Engineer: The target is an RNA-binding protein from Lentilactobacillus: MELKGKQRRLLKSKANRMKPIFSVGKNGLSEVWLEEVTNAIEKRELMKINILQNADVSTDDVRNYIEKNSDIMAIQVIGRNLVLFKQAGDPDNRNVSVEVTSI

The starting antibody Fv, with its heavy chain (HC) and light chain (LC) each numbered sequentially, is: VH: EVQLVESGGGLVQPGGSLRLSCAASGFFNPELGIHWVRQAPGKGLEWVASIYPGIEDISYADSVKGRFTISADTSKNTAYLQMNSLRAEDTAVYYCARDIDNDYLTLELLVANYFGYWGQGTLVTVSS VL: DIQMTQSPSSLSASVGDRVTITCRASQSIGNWLAWYQQKPGKAPKLLIYSASTLQSGVPSRFSGSRSGTDFTLTISSLQPEDFATYYCQQSDDDPSTFGQGTKVEIK

Predicted structure:
């Protein structure tokens, strides 16, 4: 899914007001962790995650892992936060993506 | 109301550099876009670059990518355009502009490039 | 890139005339279109955004409309201060692009 500039800016503006709901810590990245992220974003479509100070991975490592192993888009990197977007597969969960595609 | 004043234009040789400034007076909302739009003598308008400081979003026209850098210092209500590797075709009046700002703006309008406020422009001439 | 084609390139009109300027987008842009007025030696001034929304402080004789990818700026009764060049601008996708302009001159 390719986003127009204003669509990407809309997602960034919405995310700017969000707090992280997932963290990456000492246990790092795994298929189980990615499954949890995938389940959450399927309902939320847009969310922010945090890479804890003591994590063994960088924000870029996390972004690359997510983008390599899923269809989740990394919209923005802000310090140790990562903004993620995915259109929900279930139409009943499509709220953010409906707003984004209407502009 | 918002007033914008550009500065830093002048005569420069090809390959040279200039730094344009856009000082805003009045209220400066960092969630709104700050833009540079240029107009070559006798020609139409061309968008050059945009920055939305509050969401860290920057974009450039293909004609200037890699040569120009837009930035903002929100504490000084000022935006900048660093222009490197200047070419004759960069000769233009450079305007800074800001997005519309009104009481019922939606997030959709905040992220659109609608140029509600304009400075007077500063002339950049690139000539041997 | 989205191309904006304005028509006509210039026109001559008298005070009191109804003036119509059109702009066509090379693809669907929804209502993401603005109109600007520019007088010689001056910066452009926003007249209309979102295809039909009048900017604050702009006289009600200016109006905008859309039919598909065709957009129209109308001046219902031309005034002496309306002799200027008019530009459309799409804000649907980057890069934002302008039409080539329409010069409105005294007949």
């Amino acid at each position: 899914m390719e986003l127009k500039g204003k669509q990407r800016r809309l997602l960034k503006s919405k995310a700017n007001r969000m707090k992280p709901i997932f963290s990456v810590g000492k246990n790092g990245l795994s298929e189980v962790w990615l499954e949890e992220v995938t389940n959450a974003i399927e309902k939320r479509e847009l969310m922010k995650i945090n890479i804890l100070q003591n994590a063994d991975v960088s924000t870029d490592d996390v972004r690359n892992y997510i983008e390599k192993n899923s269809d989740i888009m990394a919209i923005q990197v802000i310090g140790r936060n990562l903004v993620l977007f995915k259109q929900a597969g279930d139409p009943d969960n499509r709220n953010v993506s409906v707003e984004v595609t209407s502009i | 109301e918002v007033q914008l004043v550009e500065s830093g234009g002048g005569l420069v040789q090809p390959g040279g550099s200039l730094r344009l400034s856009c000082a805003a007076s009045g209220f400066f909302n960092p969630e709104l876009g700050i833009h540079w739009v240029r107009q070559a003598p006798g020609k139409g308008l061309e968008w050059v670059a945009s920055i939305y400081p509050g969401i860290e979003d920057i974009s450039y026209a293909d004609s200037v990518k890699g040569r120009f850098t837009i930035s903002a210092d929100t504490s000084k209500n000022t935006a900048y355009l660093q222009m490197n590797s200047l070419r004759a075709e960069d000769t233009a009046v450079y305007y800074c502009a800001r997005d519309i700002d009104n009481d019922y703006l939606t997030l959709e309008l905040l992220v659109a490039n609608y140029f509600g406020y304009w400075g007077q422009g500063t002339l950049v001439t690139v000539s041997s | 890139d989205i191309q904006m084609t304005q028509s006509p390139s210039s026109l001559s009109a008298s005070v009191g005339d109804r003036v119509t300027i059109t702009c066509r987008a090379s693809q669907s842009i929804g209502n993401w279109l603005a109109w600007y007025q520019q007088k010689p030696g001056k910066a452009p001034k926003l007249l209309i955004y979102s295809a039909s929304t009048l900017q604050s402080g702009v006289p009600s004789r200016f109006s905008g409309s859309r039919s598909g990818t065709d957009f129209t700026l109308t001046i219902s009764s031309l005034q002496p201060e309306d002799f200027a060049t008019y530009y459309c601008q799409q804000s649907d996708d980057d890069p934002s692009t302008f039409g080539q302009g329409t010069k409105v001159e005294i007949k």

Analyst: All structures and binding effects here are computed estimates that experiments would have to confirm.

Engineer: Does HC G54→K do anything to binding at all?

Analyst: Not really, it's predicted to be neutral. Glycine and lysine both just graze target N16 from CDR-H2, so the running best remains the starting design.

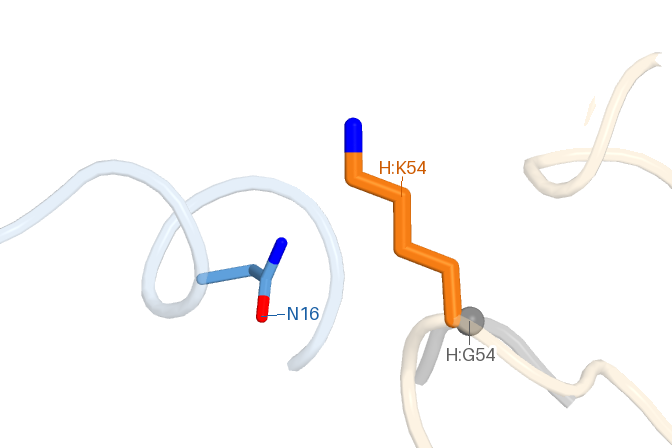
HC G54→K near target N16, with the old side chain gray, the new one orange and target residues blue. Each close-up shows one of several predicted models, with close polar atoms joined by dashes; the description keeps to bonds found in a majority of the models.

Engineer: Is binding lost with HC L107→A?

Analyst: No, it's preserved in the model. This CDR-H3 leucine rests against target L10, which alanine hardly reaches, so that hydrophobic contact seems dispensable. Leucine stays.

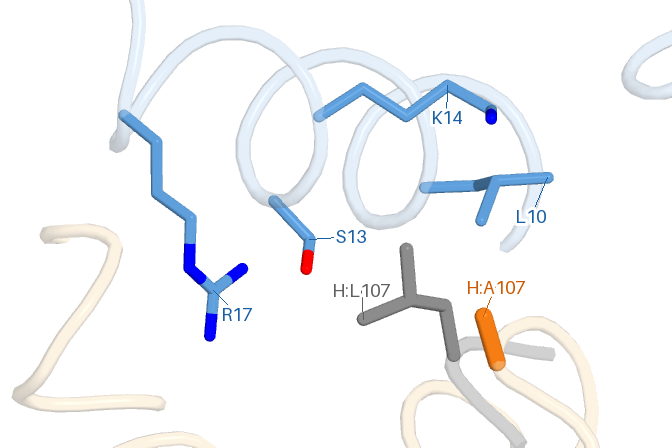
HC L107→A with target L10, S13, K14 and R17.

Engineer: What's the verdict on HC G54→H?

Analyst: Neutral. Predicted binding is unchanged. Histidine also only brushes target N16, suggesting that this position has room to spare but little to grip. The mutation isn't kept.

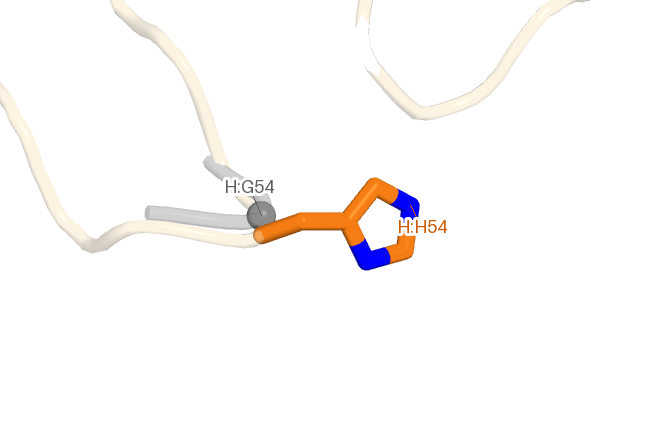
HC G54→H, with no target residue close enough to draw.

Engineer: Does LC D94→W weaken binding?

Analyst: Yes, the predicted loss is large. The CDR-L3 aspartate forms a salt bridge with target R9, while the mutant has no reliable docked structure. A bulky, uncharged ring may fit this basic patch poorly. Aspartate stays.

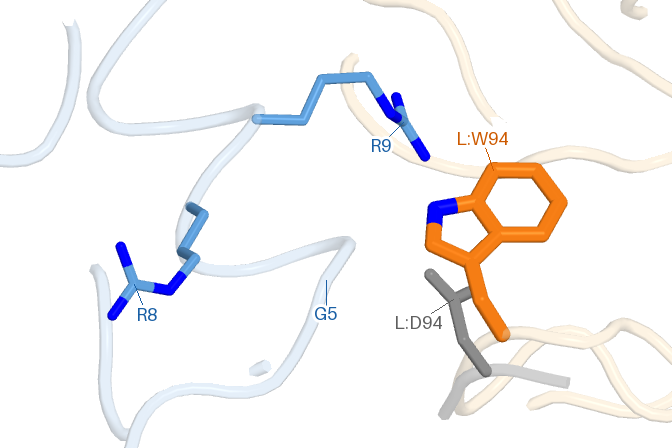
LC D94→W with target G5, R8 and R9.

Engineer: Does HC I55→S + LC D92→Q do anything to binding?

Analyst: Yes, it's predicted to weaken it severely. HC I55 lies against target R9, K12 and S13 and makes a backbone hydrogen bond to Q76. LC D92 pairs with target K4 and K6. Serine offers less packing surface and glutamine no charge, but the mutant can't be placed with confidence, and either could be responsible. Both are rejected.

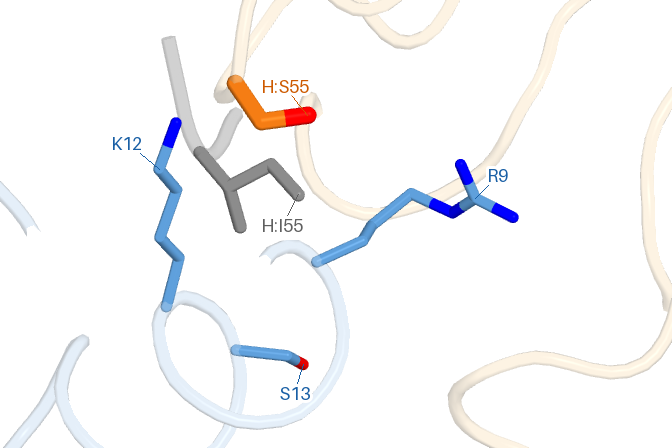
HC I55→S with target R9, K12 and S13.

Engineer: Is binding lost with HC D99→N + HC V111→A + HC N113→F?

Analyst: No, the model shows a gain, and this mutant becomes the running best. All three sit in CDR-H3. Phenylalanine packs against target R9, which N113 only skimmed. Alanine gives up valine's contact with target L10 but keeps K6 and R9, including the backbone hydrogen bond to R9. HC 99 has no lasting contact either way, and HC G54 gains a backbone hydrogen bond to target N16. An aromatic ring plausibly suits arginine, though no single mutation can take the credit.

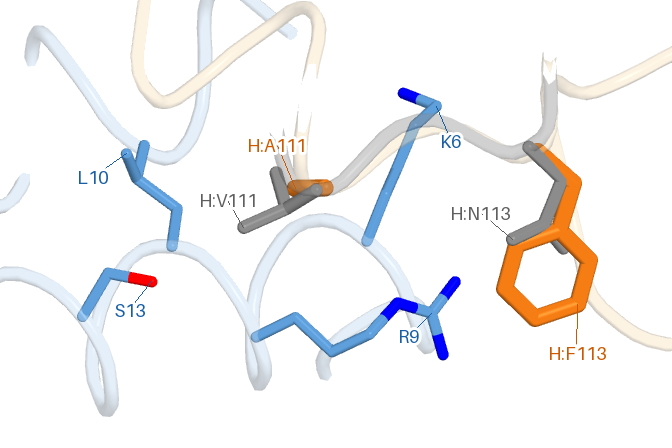
HC V111→A and HC N113→F with target K6, R9, L10 and S13.

Engineer: What's the verdict on LC D92→G?

Analyst: Unfavourable, with weaker predicted binding, so it's dropped. Aspartate's packing on target K4 and salt bridges to K4 and K6 give way to a backbone hydrogen bond to K6. Other contacts shift too: LC D94 trades target R9 for the backbone of G5, and HC L107 reaches target K14. The acid probably helps anchor CDR-L3 beside the lysines.

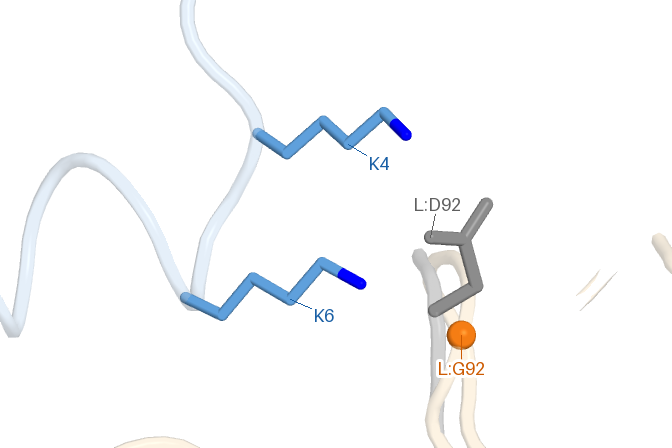
LC D92→G with target K4 and K6.

Engineer: Does LC S91→A weaken binding?

Analyst: No, it looks unaffected in the prediction. Both small side chains make only glancing contact with target K6, so the hydroxyl appears to add little. The running best stands.

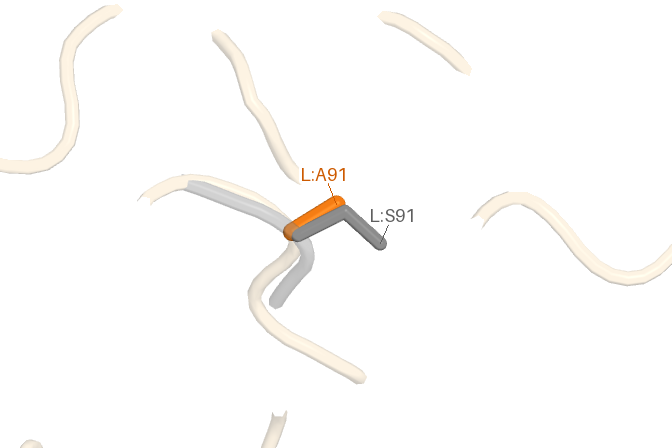
LC S91→A, with no target residue near enough to show.

Engineer: Does HC L107→E do anything to binding?

Analyst: Not really, the computed effect is neutral, and leucine stays. Leucine covers target L10 and S13. Glutamate keeps L10 and adds a salt bridge to K14, but it sits near the target's acidic E99, and HC G54 loses its bond to target N16. Gains and costs may cancel.

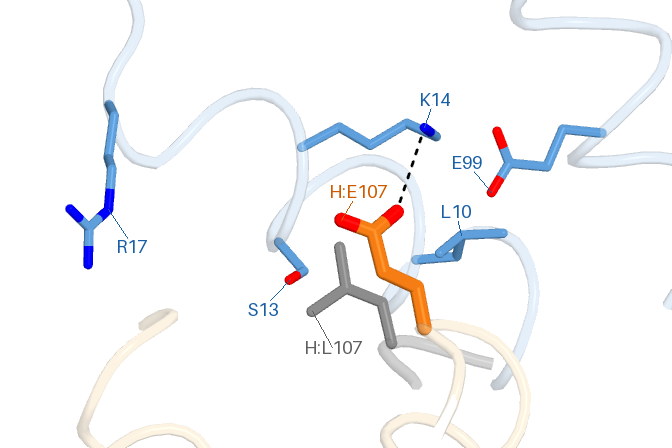
HC L107→E with target L10, S13, K14, R17 and E99.

Engineer: Is binding lost with LC S91→L + LC D92→K + LC D93→N?

Analyst: Yes, predicted binding declines steeply, with no dependable binding geometry. Originally S91 grazes target K6, D92 pairs with K4 and K6, and D93 leans on K4. Removing two acids and facing those lysines with another lysine probably causes repulsion, though leucine's bulk could also matter. None is kept.

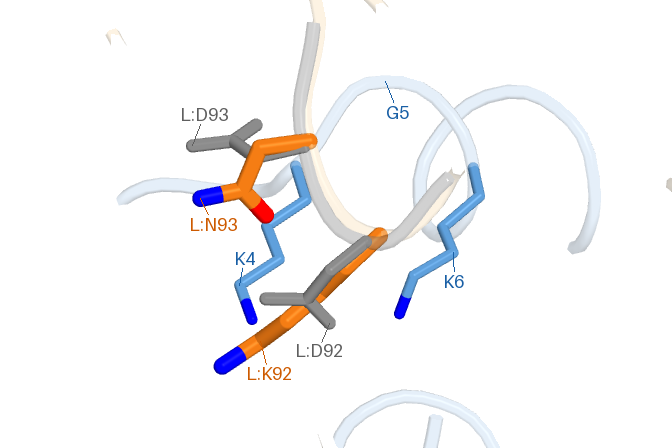
LC D92→K and LC D93→N, overlaid on the earlier pose, with target K4, G5 and K6.

Engineer: What's the verdict on HC E31→I + HC Y52→W + HC D57→N?

Analyst: Unfavourable: modelled binding weakens, and the set is discarded. In CDR-H1, isoleucine loses glutamate's salt bridge to target R17. In CDR-H2, tryptophan packs on target R9 as tyrosine does, while asparagine replaces salt bridges to R9 and K12 with R9 packing and a hydrogen bond to K12. Lost charge pairing is the likeliest cause, although the mutations aren't separated.

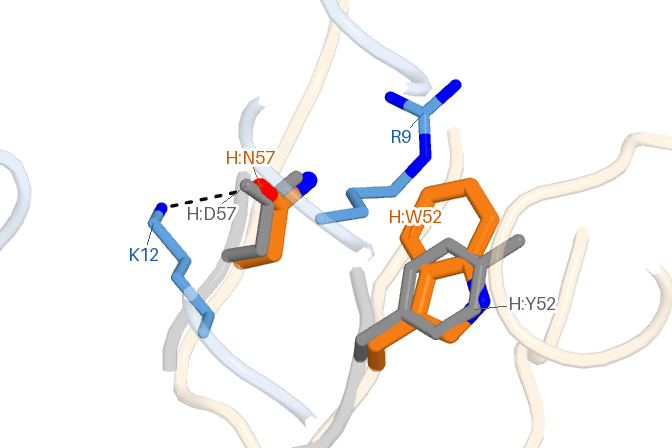
HC D57→N and HC Y52→W with target R9 and K12.

Engineer: Does HC G54→K + LC S91→D weaken binding?

Analyst: No, it's predicted to strengthen it, giving a new running best. LC D91 makes a backbone hydrogen bond to target K6, which serine scarcely met, while HC K54 loses glycine's bond to target N16. HC D57 gains a salt bridge to target R8, and HC E56 and LC D92 gain backbone hydrogen bonds to target K12 and K4, respectively.

Engineer: Does anything else give way?

Analyst: The salt bridges from LC D92 to target K6 and LC D94 to target R9 both go, so neither seems essential. HC G54→K alone is neutral in the starting design, which hints that the added acid helps, but LC S91→D is never tested alone.

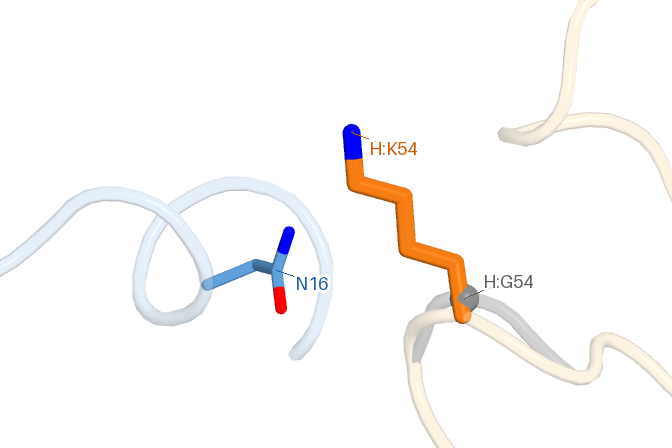
HC G54→K beside target N16.

Engineer: Does HC Y104→D do anything to binding?

Analyst: Yes, it strengthens predicted binding and joins the running best. Neither residue at this CDR-H3 position holds a target contact, though LC D91 now packs against target K6. Extra negative charge may suit the basic surface, but the contacts don't establish that.

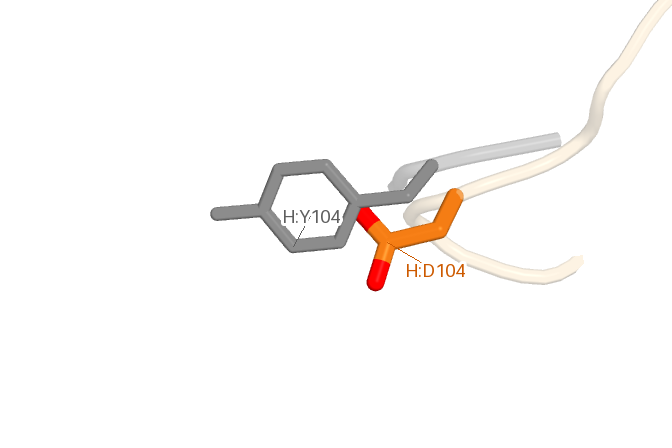
HC Y104→D, with no target residue within drawing range.

Engineer: Is binding lost with HC D57→W + HC I58→G + LC W32→L?

Analyst: Yes, it falls sharply in the model, leaving no credible complex. HC D57 bridges target R8, R9 and K12, HC I58 just brushes R8, and LC W32 in CDR-L1 lies against target K6 and I103. Losing the acid or the broad ring could each be costly, and glycine may loosen its loop. All three are rejected.

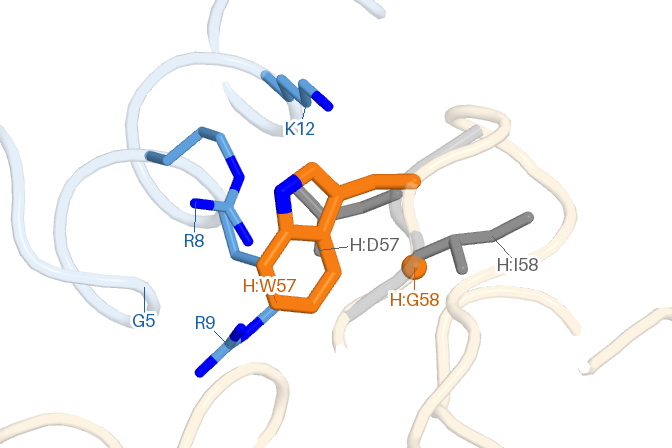
HC D57→W and HC I58→G, overlaid on the earlier pose, with target G5, R8, R9 and K12.

Engineer: What's the verdict on HC F28→T?

Analyst: Favourable: predicted binding improves, and it's kept. Neither CDR-H1 residue stays in touch with the target. HC L107 gains packing on target R17 and LC D91 loses its packing on target K6, which doesn't clearly explain the gain.

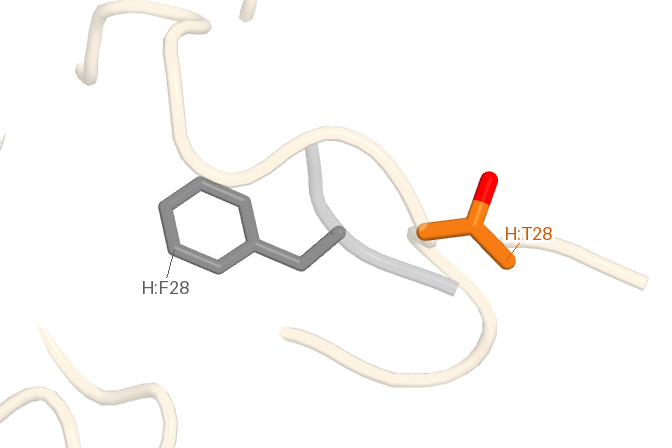
HC F28→T, with no target residue close enough to draw.

Engineer: Which design is best overall?

Analyst: That one, with far better predicted binding than the start and a confidently modelled interface. It carries HC F28→T + G54→K + D99→N + Y104→D + V111→A + N113→F, along with LC S91→D.

Its sequence is: VH: EVQLVESGGGLVQPGGSLRLSCAASGFTNPELGIHWVRQAPGKGLEWVASIYPKIEDISYADSVKGRFTISADTSKNTAYLQMNSLRAEDTAVYYCARNIDNDDLTLELLAAFYFGYWGQGTLVTVSS VL: DIQMTQSPSSLSASVGDRVTITCRASQSIGNWLAWYQQKPGKAPKLLIYSASTLQSGVPSRFSGSRSGTDFTLTISSLQPEDFATYYCQQDDDDPSTFGQGTKVEIK

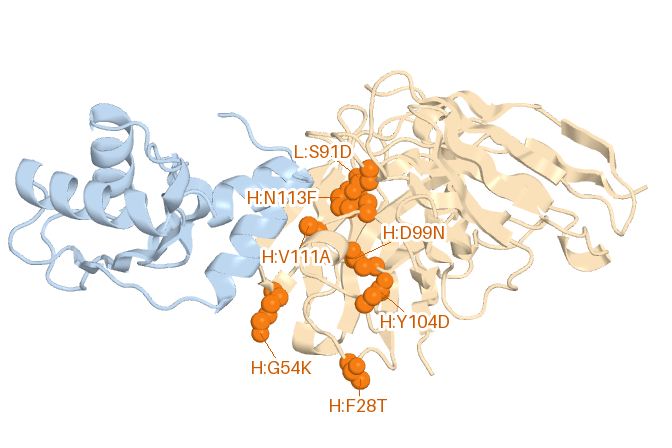
The final complex, with the target pale blue, the binder pale orange and side chains that differ from the start as orange spheres.

Engineer: What does this target want from a binder?

Analyst: The predictions favour acids facing its basic helix and the adjoining K4: HC D57 against R8, R9 and K12, HC E31 against R17, and LC D91 through D94 around K4, G5 and K6, where much of the bonding involves backbone. They also favour hydrophobic or aromatic packing, with HC Y52, I55 and F113 around target R9 and LC W32 on target K6 and I103. A small residue at HC 111 suffices for its backbone bond to target R9. Several of these preferences rest on combined mutations, whereas single mutants show that HC 54 and 107 tolerate variety.

The models argue against glycine at LC 92, tryptophan at LC 94, and combinations that strip acids from the interface or put positive charge opposite target K4 and K6.